# A nanobody against a bacterial glyoxalase I

The surface this nanobody covers on glyoxalase I from Gammaproteobacteria is built from helices and a short stretch of loop, with charged, polar and hydrophobic side chains lying close together. All structures and binding outcomes here are computed, not measured, and may be mistaken.

Target sequence: MKTSDPQENAVKKLLSELEVELRRQNLWESAPPSSHQLSSTEPFCVDTLSLPQWLQWIFIPRIKAIMDGGGVLPSNCEIAPYAEQVLPEVPEYTDRVQNLIEKIDTKLS

Starting nanobody: QVQLVESGGGLVQAGGSLRLSCAASGFSISLYTMYWYRQAPGKEREWVAAIDPDGEYTEYADSVKGRFTISRDNAKNTVYLQMNSLKPEDTAVYYCYVPRDSQYWGQGTQVTVSA

Co-folded model of the target and the binder:
């Protein structure tokens, strides 16, 4: 029986909180981006997706899939420095999303 | 392998009801937001409904609000779409979808609503 990994449990909780916060701020989308947008090879899909889109459609599902499969969680994601640059362009409530991103980076370091 | 299999489609008269199921295998749906889409002949695939991992949040396209209900049973690894007051414009292939490590689509189930 696999007992809870403290890192995994912390990450699962933070991802759930991030999903809730993105919904509260009306940053959670109903329809997926195009397959072209989702196929970007740039870091954070910076050329095709906003950061909230990247979190919703790429990052959160990928981390969940890694944990489901028993894989090694990534390290040194450095999402928080990128978020500091781009979230000011997203109106109001971004400091809560930034805070959650910082916590996620810390747990993934 | 990750697989989504839709079922429950068929021919129904306008005003009738159908319940679609999406059975997932190869992963547990309990961590993921699950989606229903549909595609009518000659049209682009369009979003219908979404439900978050614990069922707390549901969202619907305006065209189906009040008539369709998305639900999930994580223990059965299945998502449902209850479709009431069906209209001919609801005729489409209905697809289950999950964004995960990749974008996974089911094969679809045909719903045909006759006048």
């Amino acid at each position: 029986m696999k007992t809870s990994d403290p890192q995994e449990n912390a990450v699962k909780k933070l991802l759930s909180e991030l999903e809730v916060e993105l919904r509260r701020q009306n940053l959670w989308e109903s329809a997926p981006p195009s397959s072209h947008q989702l196929s970007s090879t740039e870091p954070f899909c910076v050329d095709t997706l906003s950061l909230p889109q990247w979190l919703q459609w790429i990052f959160i599902p990928r981390i969940k899939a890694i944990m489901d499969g028993g894989g090694v969680l990534p390290s040194n994601c450095e999402i928080a420095p990128y978020a500091e640059q781009v979230l000011p362009e997203v109106p109001e409530y971004t400091d809560r999303v930034q805070n959650l991103i910082e916590k996620i980076d810390t747990k993934l370091s | 392998q990750v697989q989504l299999v839709e079922s429950g489609g068929g021919l129904v008269q306008a005003g009738g009801s159908l319940r679609l199921s999406c059975a997932a295998s190869g992963f547990s749906i309990s961590l993921y937001t699950m989606y229903w889409y549909r595609q009518a002949p000659g049209k682009e695939r369009e979003w219908v409904a979404a439900i978050d991992p614990d069922g707390e949040y549901t969202e619907y396209a305006d065209s189906v609000k009040g008539r369709f209900t998305i639900s999930r049973d994580n223990a059965k690894n299945t998502v449902y779409l209850q479709m009431n007051s069906l209209k001919p414009e609801d005729t489409a292939v209905y697809y289950c979808y999950v964004p995960r490590d990749s974008q996974y689509w089911g094969q679809g189930t045909q719903v045909t609503v006759s006048a």

Residues are numbered sequentially along each chain, not by an antibody scheme. Every mutation is in the binder, and each candidate is made from the running best and compared with it. The starting design, which the modelling cannot place reliably on the target, is the first running best.

1. What does p.Gln103Leu do in CDR3? Result: predicted binding is weaker. Leucine replaces a hydrogen-bonding amide with a hydrocarbon, but neither version has a dependable pose, so no particular contact can be blamed.

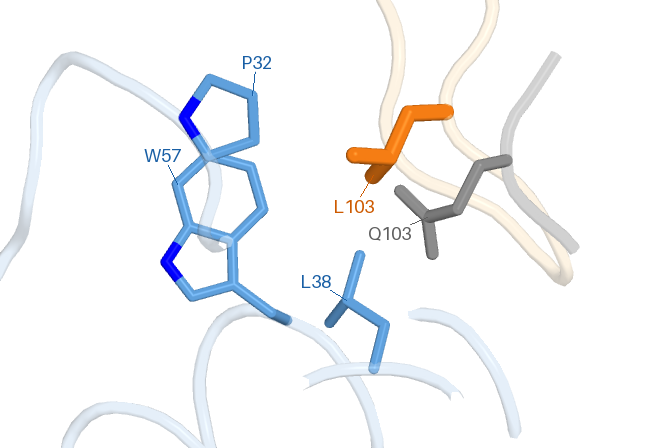
Close-up of p.Gln103Leu near target Pro32, Leu38 and Trp57, with the old side chain gray, the new one orange and target residues blue. Dashes in these pictures mark polar contacts in a single prediction; the text follows the consensus of the predictions, so the two can differ.

2. How do p.Tyr32Arg in CDR1 and p.Asp101Glu in CDR3 fare together? Result: the candidate scores below the running best. One mutation swaps a ring for a positive charge and the other lengthens an acid. The binder's placement remains uncertain.

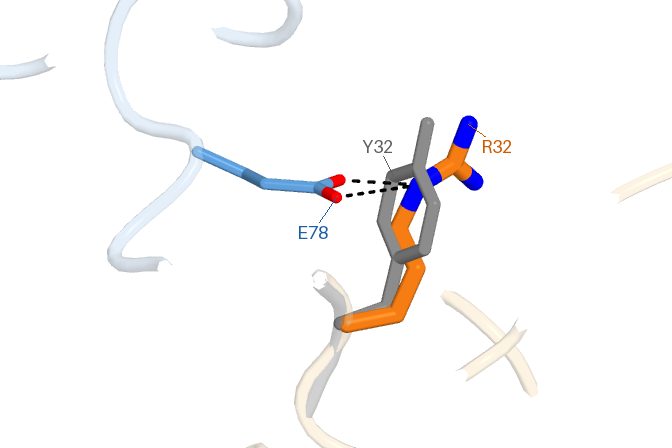
Close-up of p.Tyr32Arg with target Glu78, the old binder laid onto the new pose.

3. What happens with p.Tyr57Asp in CDR2? Result: predicted affinity decreases. A broad aromatic side chain becomes a short acid, and there is no trustworthy interface to explain the decline.

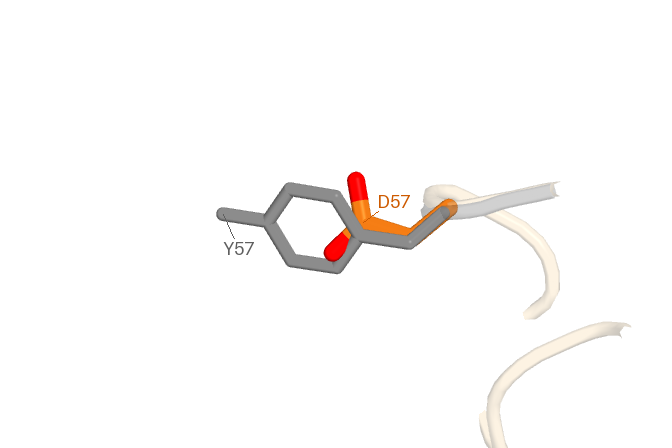
Close-up of p.Tyr57Asp, the old binder laid onto the new pose, with no target residue near enough to draw.

4. What about p.Tyr32Leu with p.Glu59Arg? Result: this pair scores below the running best. CDR1 loses a ring and a charge in CDR2 is reversed, without the binder finding a clear position.

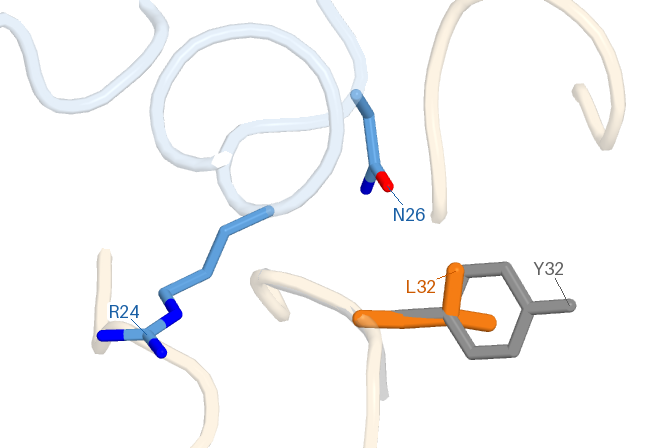
Close-up of p.Tyr32Leu with target Arg24 and Asn26, the old binder laid onto the new pose.

5. How does CDR3 respond to p.Pro99Glu and p.Arg100Lys? Result: binding is predicted to be weaker. Removing proline can loosen a loop, while lysine keeps arginine's charge, but the pose is too uncertain to tie either to the outcome.

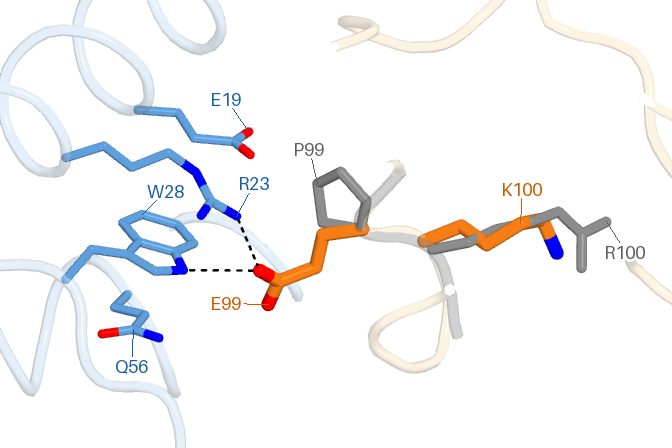
Close-up of p.Pro99Glu and p.Arg100Lys with target Glu19, Arg23, Trp28 and Gln56, the old binder laid onto the new pose.

6. What comes of p.Tyr32Thr with p.Glu59Val? Result: predicted affinity decreases. Both new side chains are smaller and branch next to the backbone. No reliable contacts emerge, and the starting design remains the running best.

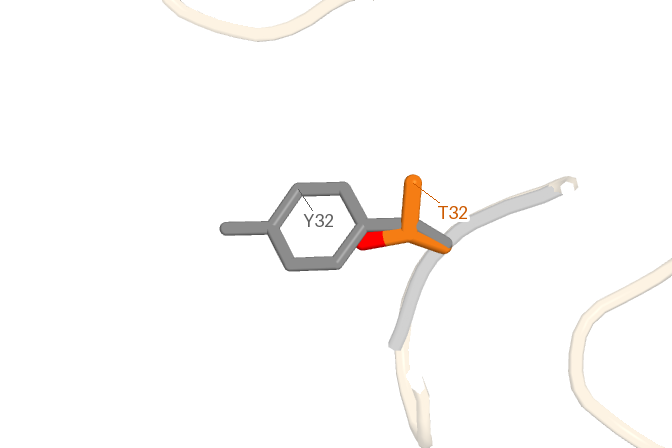
Close-up of p.Tyr32Thr, the old binder laid onto the new pose, with no target residue within drawing range.

7. What does p.Leu31Trp do in CDR1? Result: predicted binding is stronger, and this becomes the running best. The binder now has a well-defined pose, with Trp31 resting against target Lys12, Lys64, Met67 and Asp68. It hydrogen-bonds to Asp68 and makes a backbone hydrogen bond with Lys64. Tryptophan plausibly suits this spot because its wide ring can cover methionine and the hydrocarbon stems of the lysines while offering an NH to the acid.

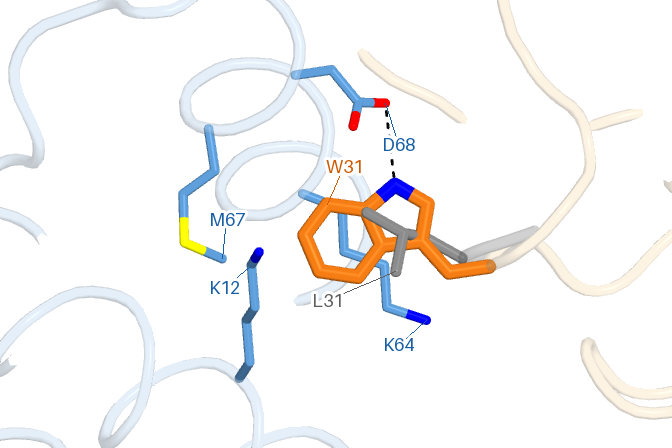
Close-up of p.Leu31Trp with target Lys12, Lys64, Met67 and Asp68.

8. How do the CDR1 neighbours p.Tyr32Phe and p.Thr33Val fare? Result: the candidate scores above the running best, and both mutations carry forward. Each removes a hydroxyl. Tyr32 hydrogen-bonds to target Asp68 and the backbone of Ala65; Phe32 gives up those bonds, keeps the packing against Lys64 and Asp68, and adds packing against Ala65. Val33 loses threonine's bond to target Glu19 and only grazes Glu19, Arg23 and Trp28. Meanwhile, binder Ser28 gains a backbone hydrogen bond with Asp68. A closer fit of the loop may outweigh the lost bonds, though neither mutation can be credited alone.

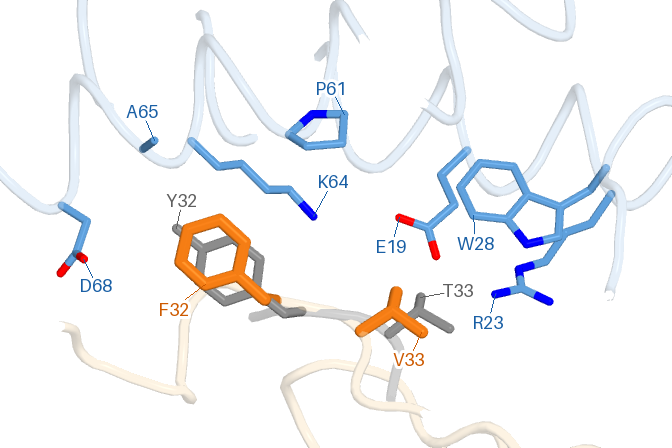
Close-up of p.Tyr32Phe and p.Thr33Val with target Glu19, Arg23, Trp28, Pro61, Lys64, Ala65 and Asp68.

9. What follows from p.Phe32Gln with p.Tyr57Arg? Result: predicted affinity decreases sharply. Two rings go at once: Phe32, which lies against target Lys64, Ala65 and Asp68, and Tyr57, which lies against target Arg23. The pose becomes unreliable, and this candidate cannot separate the two effects.

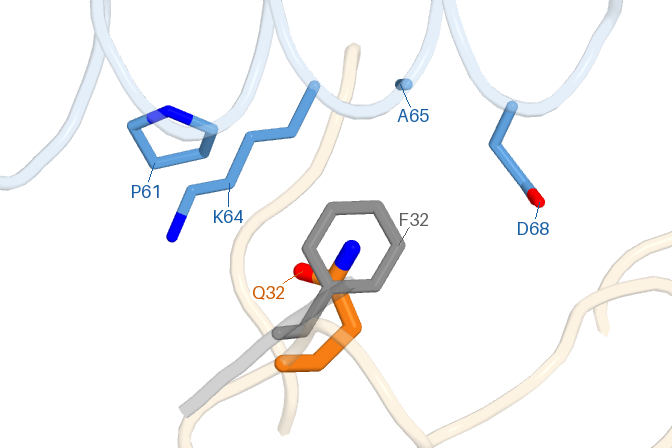
Close-up of p.Phe32Gln with target Pro61, Lys64, Ala65 and Asp68.

10. And p.Tyr57Ala with p.Asp101Gln? Result: the pair scores far below the running best. Alanine is probably too short to replace tyrosine against target Arg23, while Asp101 has only glancing contact with target Pro61 and Ala65 to lose. The variant has no dependable pose, so the cause stays open.

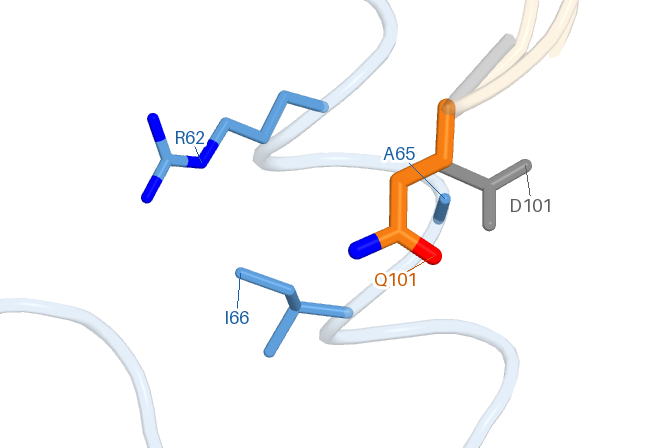
Close-up of p.Asp101Gln with target Arg62, Ala65 and Ile66.

11. What does p.Phe32Asp do by itself? Result: predicted binding is much weaker. The ring's packing is removed, and the binder no longer has a clear placement. In the earlier pose, aspartate would put a negative charge near target Asp68 and cover little of Ala65, both likely penalties.

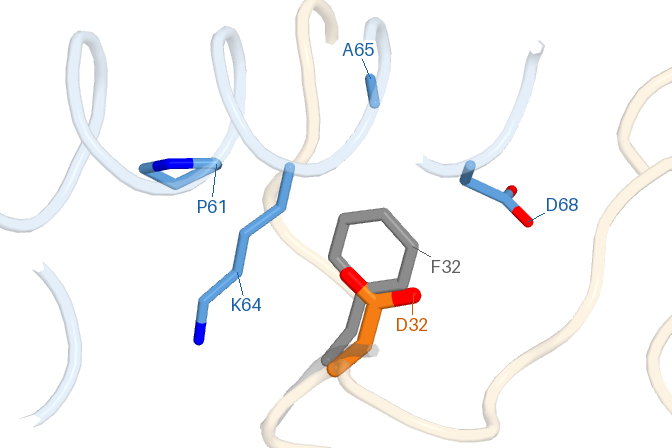
Close-up of p.Phe32Asp with target Pro61, Lys64, Ala65 and Asp68, the variant laid onto the earlier design's pose.

12. How do p.Pro99Arg and p.Asp101Ser play out in CDR3? Result: predicted affinity decreases steeply. Arg99 keeps proline's contact with target Trp57, hydrogen-bonds to its backbone and reaches Pro61, while Ser101, like the aspartate, only brushes the target. Elsewhere, the binder loses Ser28's bond with Asp68, Tyr37's bond to the backbone of target Ser30, and Tyr97's packing on Trp57. Fitting a long, charged side chain into a hydrophobic spot may disturb the wider interface, although the serine could contribute.

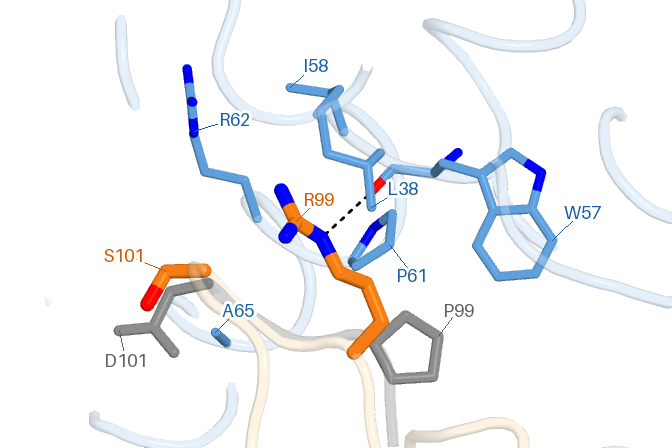
Close-up of p.Pro99Arg and p.Asp101Ser with target Leu38, Trp57, Ile58, Pro61, Arg62 and Ala65.

13. What about p.Tyr57Arg with p.Pro99Ile? Result: predicted binding is much stronger, and both mutations enter the running best. Where Pro99 meets only target Trp57, Ile99 nestles among Pro32, Leu38, Trp57 and Pro61, a good match for a branched hydrocarbon. Binder Tyr35, Trp47 and Glu59 gain contacts with target Pro32, Ala31 and Ser30, respectively, although the Tyr37 bond to Ser30 and the Tyr97 contact with Trp57 disappear. Binder Arg57 still lies against target Arg23, now bringing two positive charges together. Isoleucine looks the likelier source of the gain, but it is not tested alone. The result also suggests that glutamine at binder position 32 is the main liability in candidate 9, which shares Arg57.

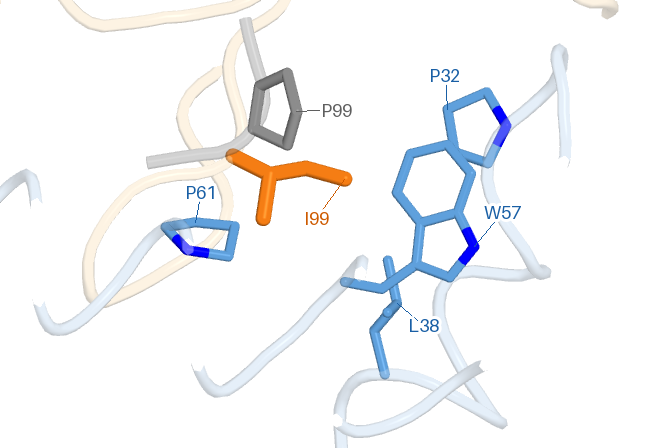
Close-up of p.Pro99Ile with target Pro32, Leu38, Trp57 and Pro61.

14. What is the effect of p.Trp31Lys? Result: it scores far below the running best. Lys31 touches only target Asp68, giving up tryptophan's hydrogen bonds and its packing with Lys12, Lys64 and Met67. Binder Ser28 loses its bond with Asp68, and Ile99 loses target Pro32 and Pro61. A positive charge might seem a natural partner for Asp68, but two target lysines flank the spot, and a thin chain probably cannot fill in for the ring.

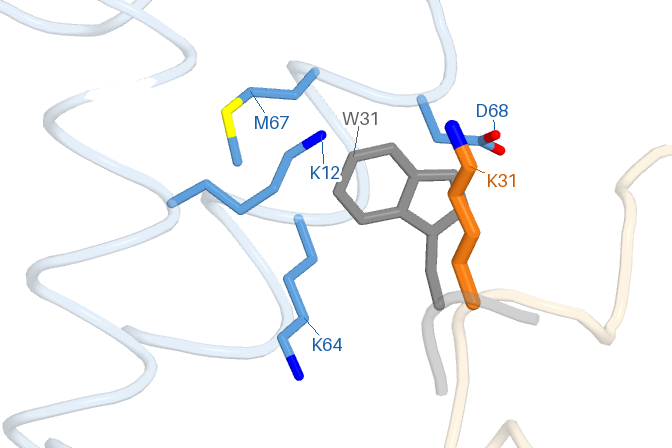
Close-up of p.Trp31Lys with target Lys12, Lys64, Met67 and Asp68.

15. What if p.Trp31Leu and p.Phe32Tyr restore two starting residues? Result: predicted affinity decreases greatly. Leu31 only skims target Lys64 and Asp68, and Tyr32 makes slight contact where Phe32 sits snugly against Pro61, Lys64 and Ala65. The binder's Ser28 bond and Ile99's contact with Pro61 also go. This agrees with candidates 7 and 8, and suggests that hydrophobicity alone is not enough at position 31.

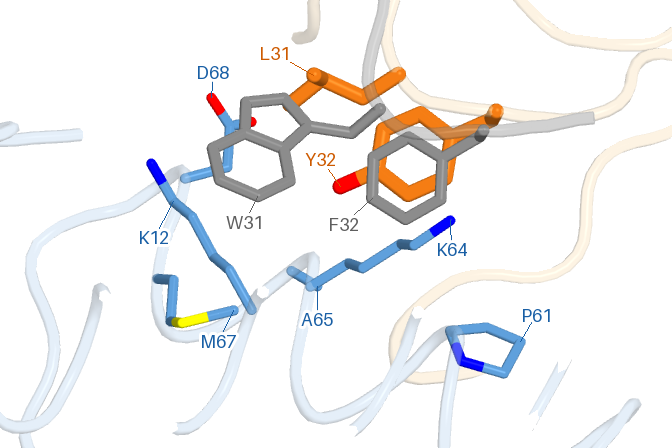
Close-up of p.Trp31Leu and p.Phe32Tyr with target Lys12, Pro61, Lys64, Ala65, Met67 and Asp68.

16. How does the same spot take p.Trp31Tyr and p.Phe32Leu? Result: binding is predicted to be far weaker. Tyrosine keeps a ring and a hydrogen-bond donor, and leucine stays hydrophobic, yet the modelled pose is no longer trustworthy. Both are smaller than the residues they replace, so together they may cover too little of the target helix.

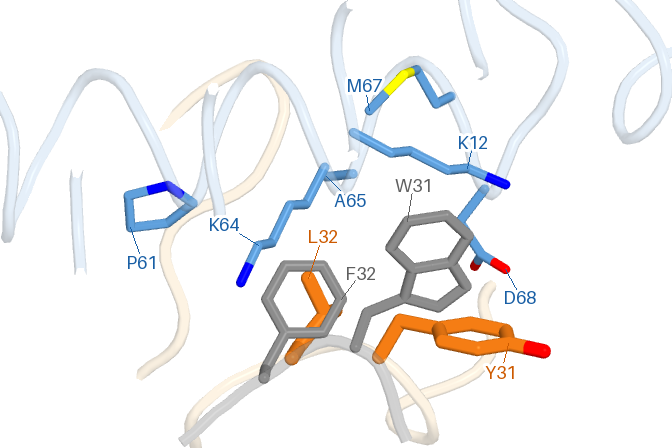
Close-up of p.Trp31Tyr and p.Phe32Leu with target Lys12, Pro61, Lys64, Ala65, Met67 and Asp68.

17. What do p.Glu59Lys in CDR2 and p.Arg100Gln in CDR3 bring? Result: the candidate scores below the running best. Lys59 touches target Ser30 just as glutamate does. Gln100 keeps arginine's contact with target Ala65 but, being neutral, loses the salt bridge to Asp68. That is the most visible explanation, though the charge reversal at 59 may also matter.

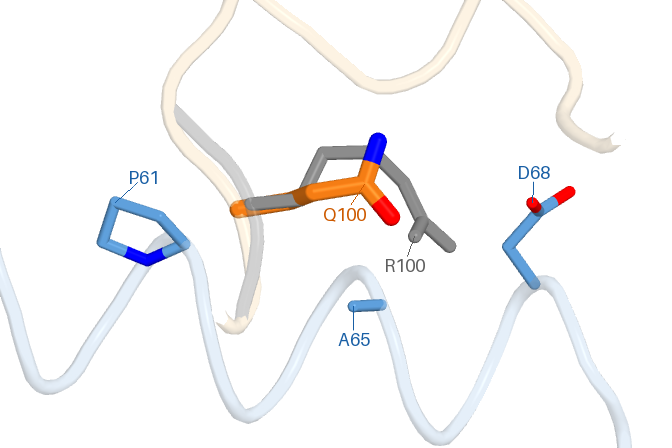
Close-up of p.Arg100Gln with target Pro61, Ala65 and Asp68.

The best design overall is candidate 13, carrying p.Leu31Trp, p.Tyr32Phe, p.Thr33Val, p.Tyr57Arg and p.Pro99Ile. It has a confidently modelled interface, and its predicted binding is far stronger than that of the start.

Final nanobody: QVQLVESGGGLVQAGGSLRLSCAASGFSISWFVMYWYRQAPGKEREWVAAIDPDGERTEYADSVKGRFTISRDNAKNTVYLQMNSLKPEDTAVYYCYVIRDSQYWGQGTQVTVSA

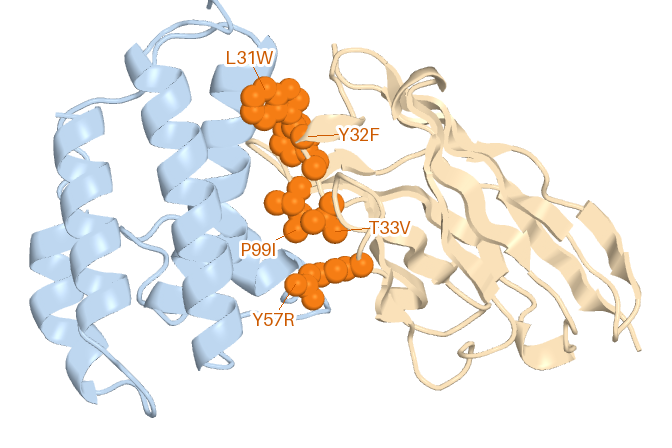
The whole final complex, with the target pale blue, the binder pale orange and side chains that differ from the start shown as orange spheres.

So what does this target want from a binder? The predictions favor two aromatic residues in CDR1: tryptophan at 31, spanning target Lys12, Lys64, Met67 and Asp68, and phenylalanine at 32, against Pro61, Lys64 and Ala65. In CDR3 they favor a branched hydrophobic residue, isoleucine at 99, in the patch formed by target Pro32, Leu38, Trp57 and Pro61. Target Asp68 is the polar hub, engaged by binder Ser28, Trp31 and Arg100, so a positive charge at 100 appears worth keeping.

Around this core, binder Tyr35, Tyr37, Trp47, Glu59 and Tyr97 cover the target loop from Ser30 to Pro32, and Gln103 hydrogen-bonds to target Ser35 and Ser39. Binder Val33 and Arg57 are compatible with the best design, but their own value is unproven. The predictions argue against smaller side chains at binder position 31, an acid at 32 and, less firmly because those mutations come in pairs, other replacements for Phe32 or a charge at 99.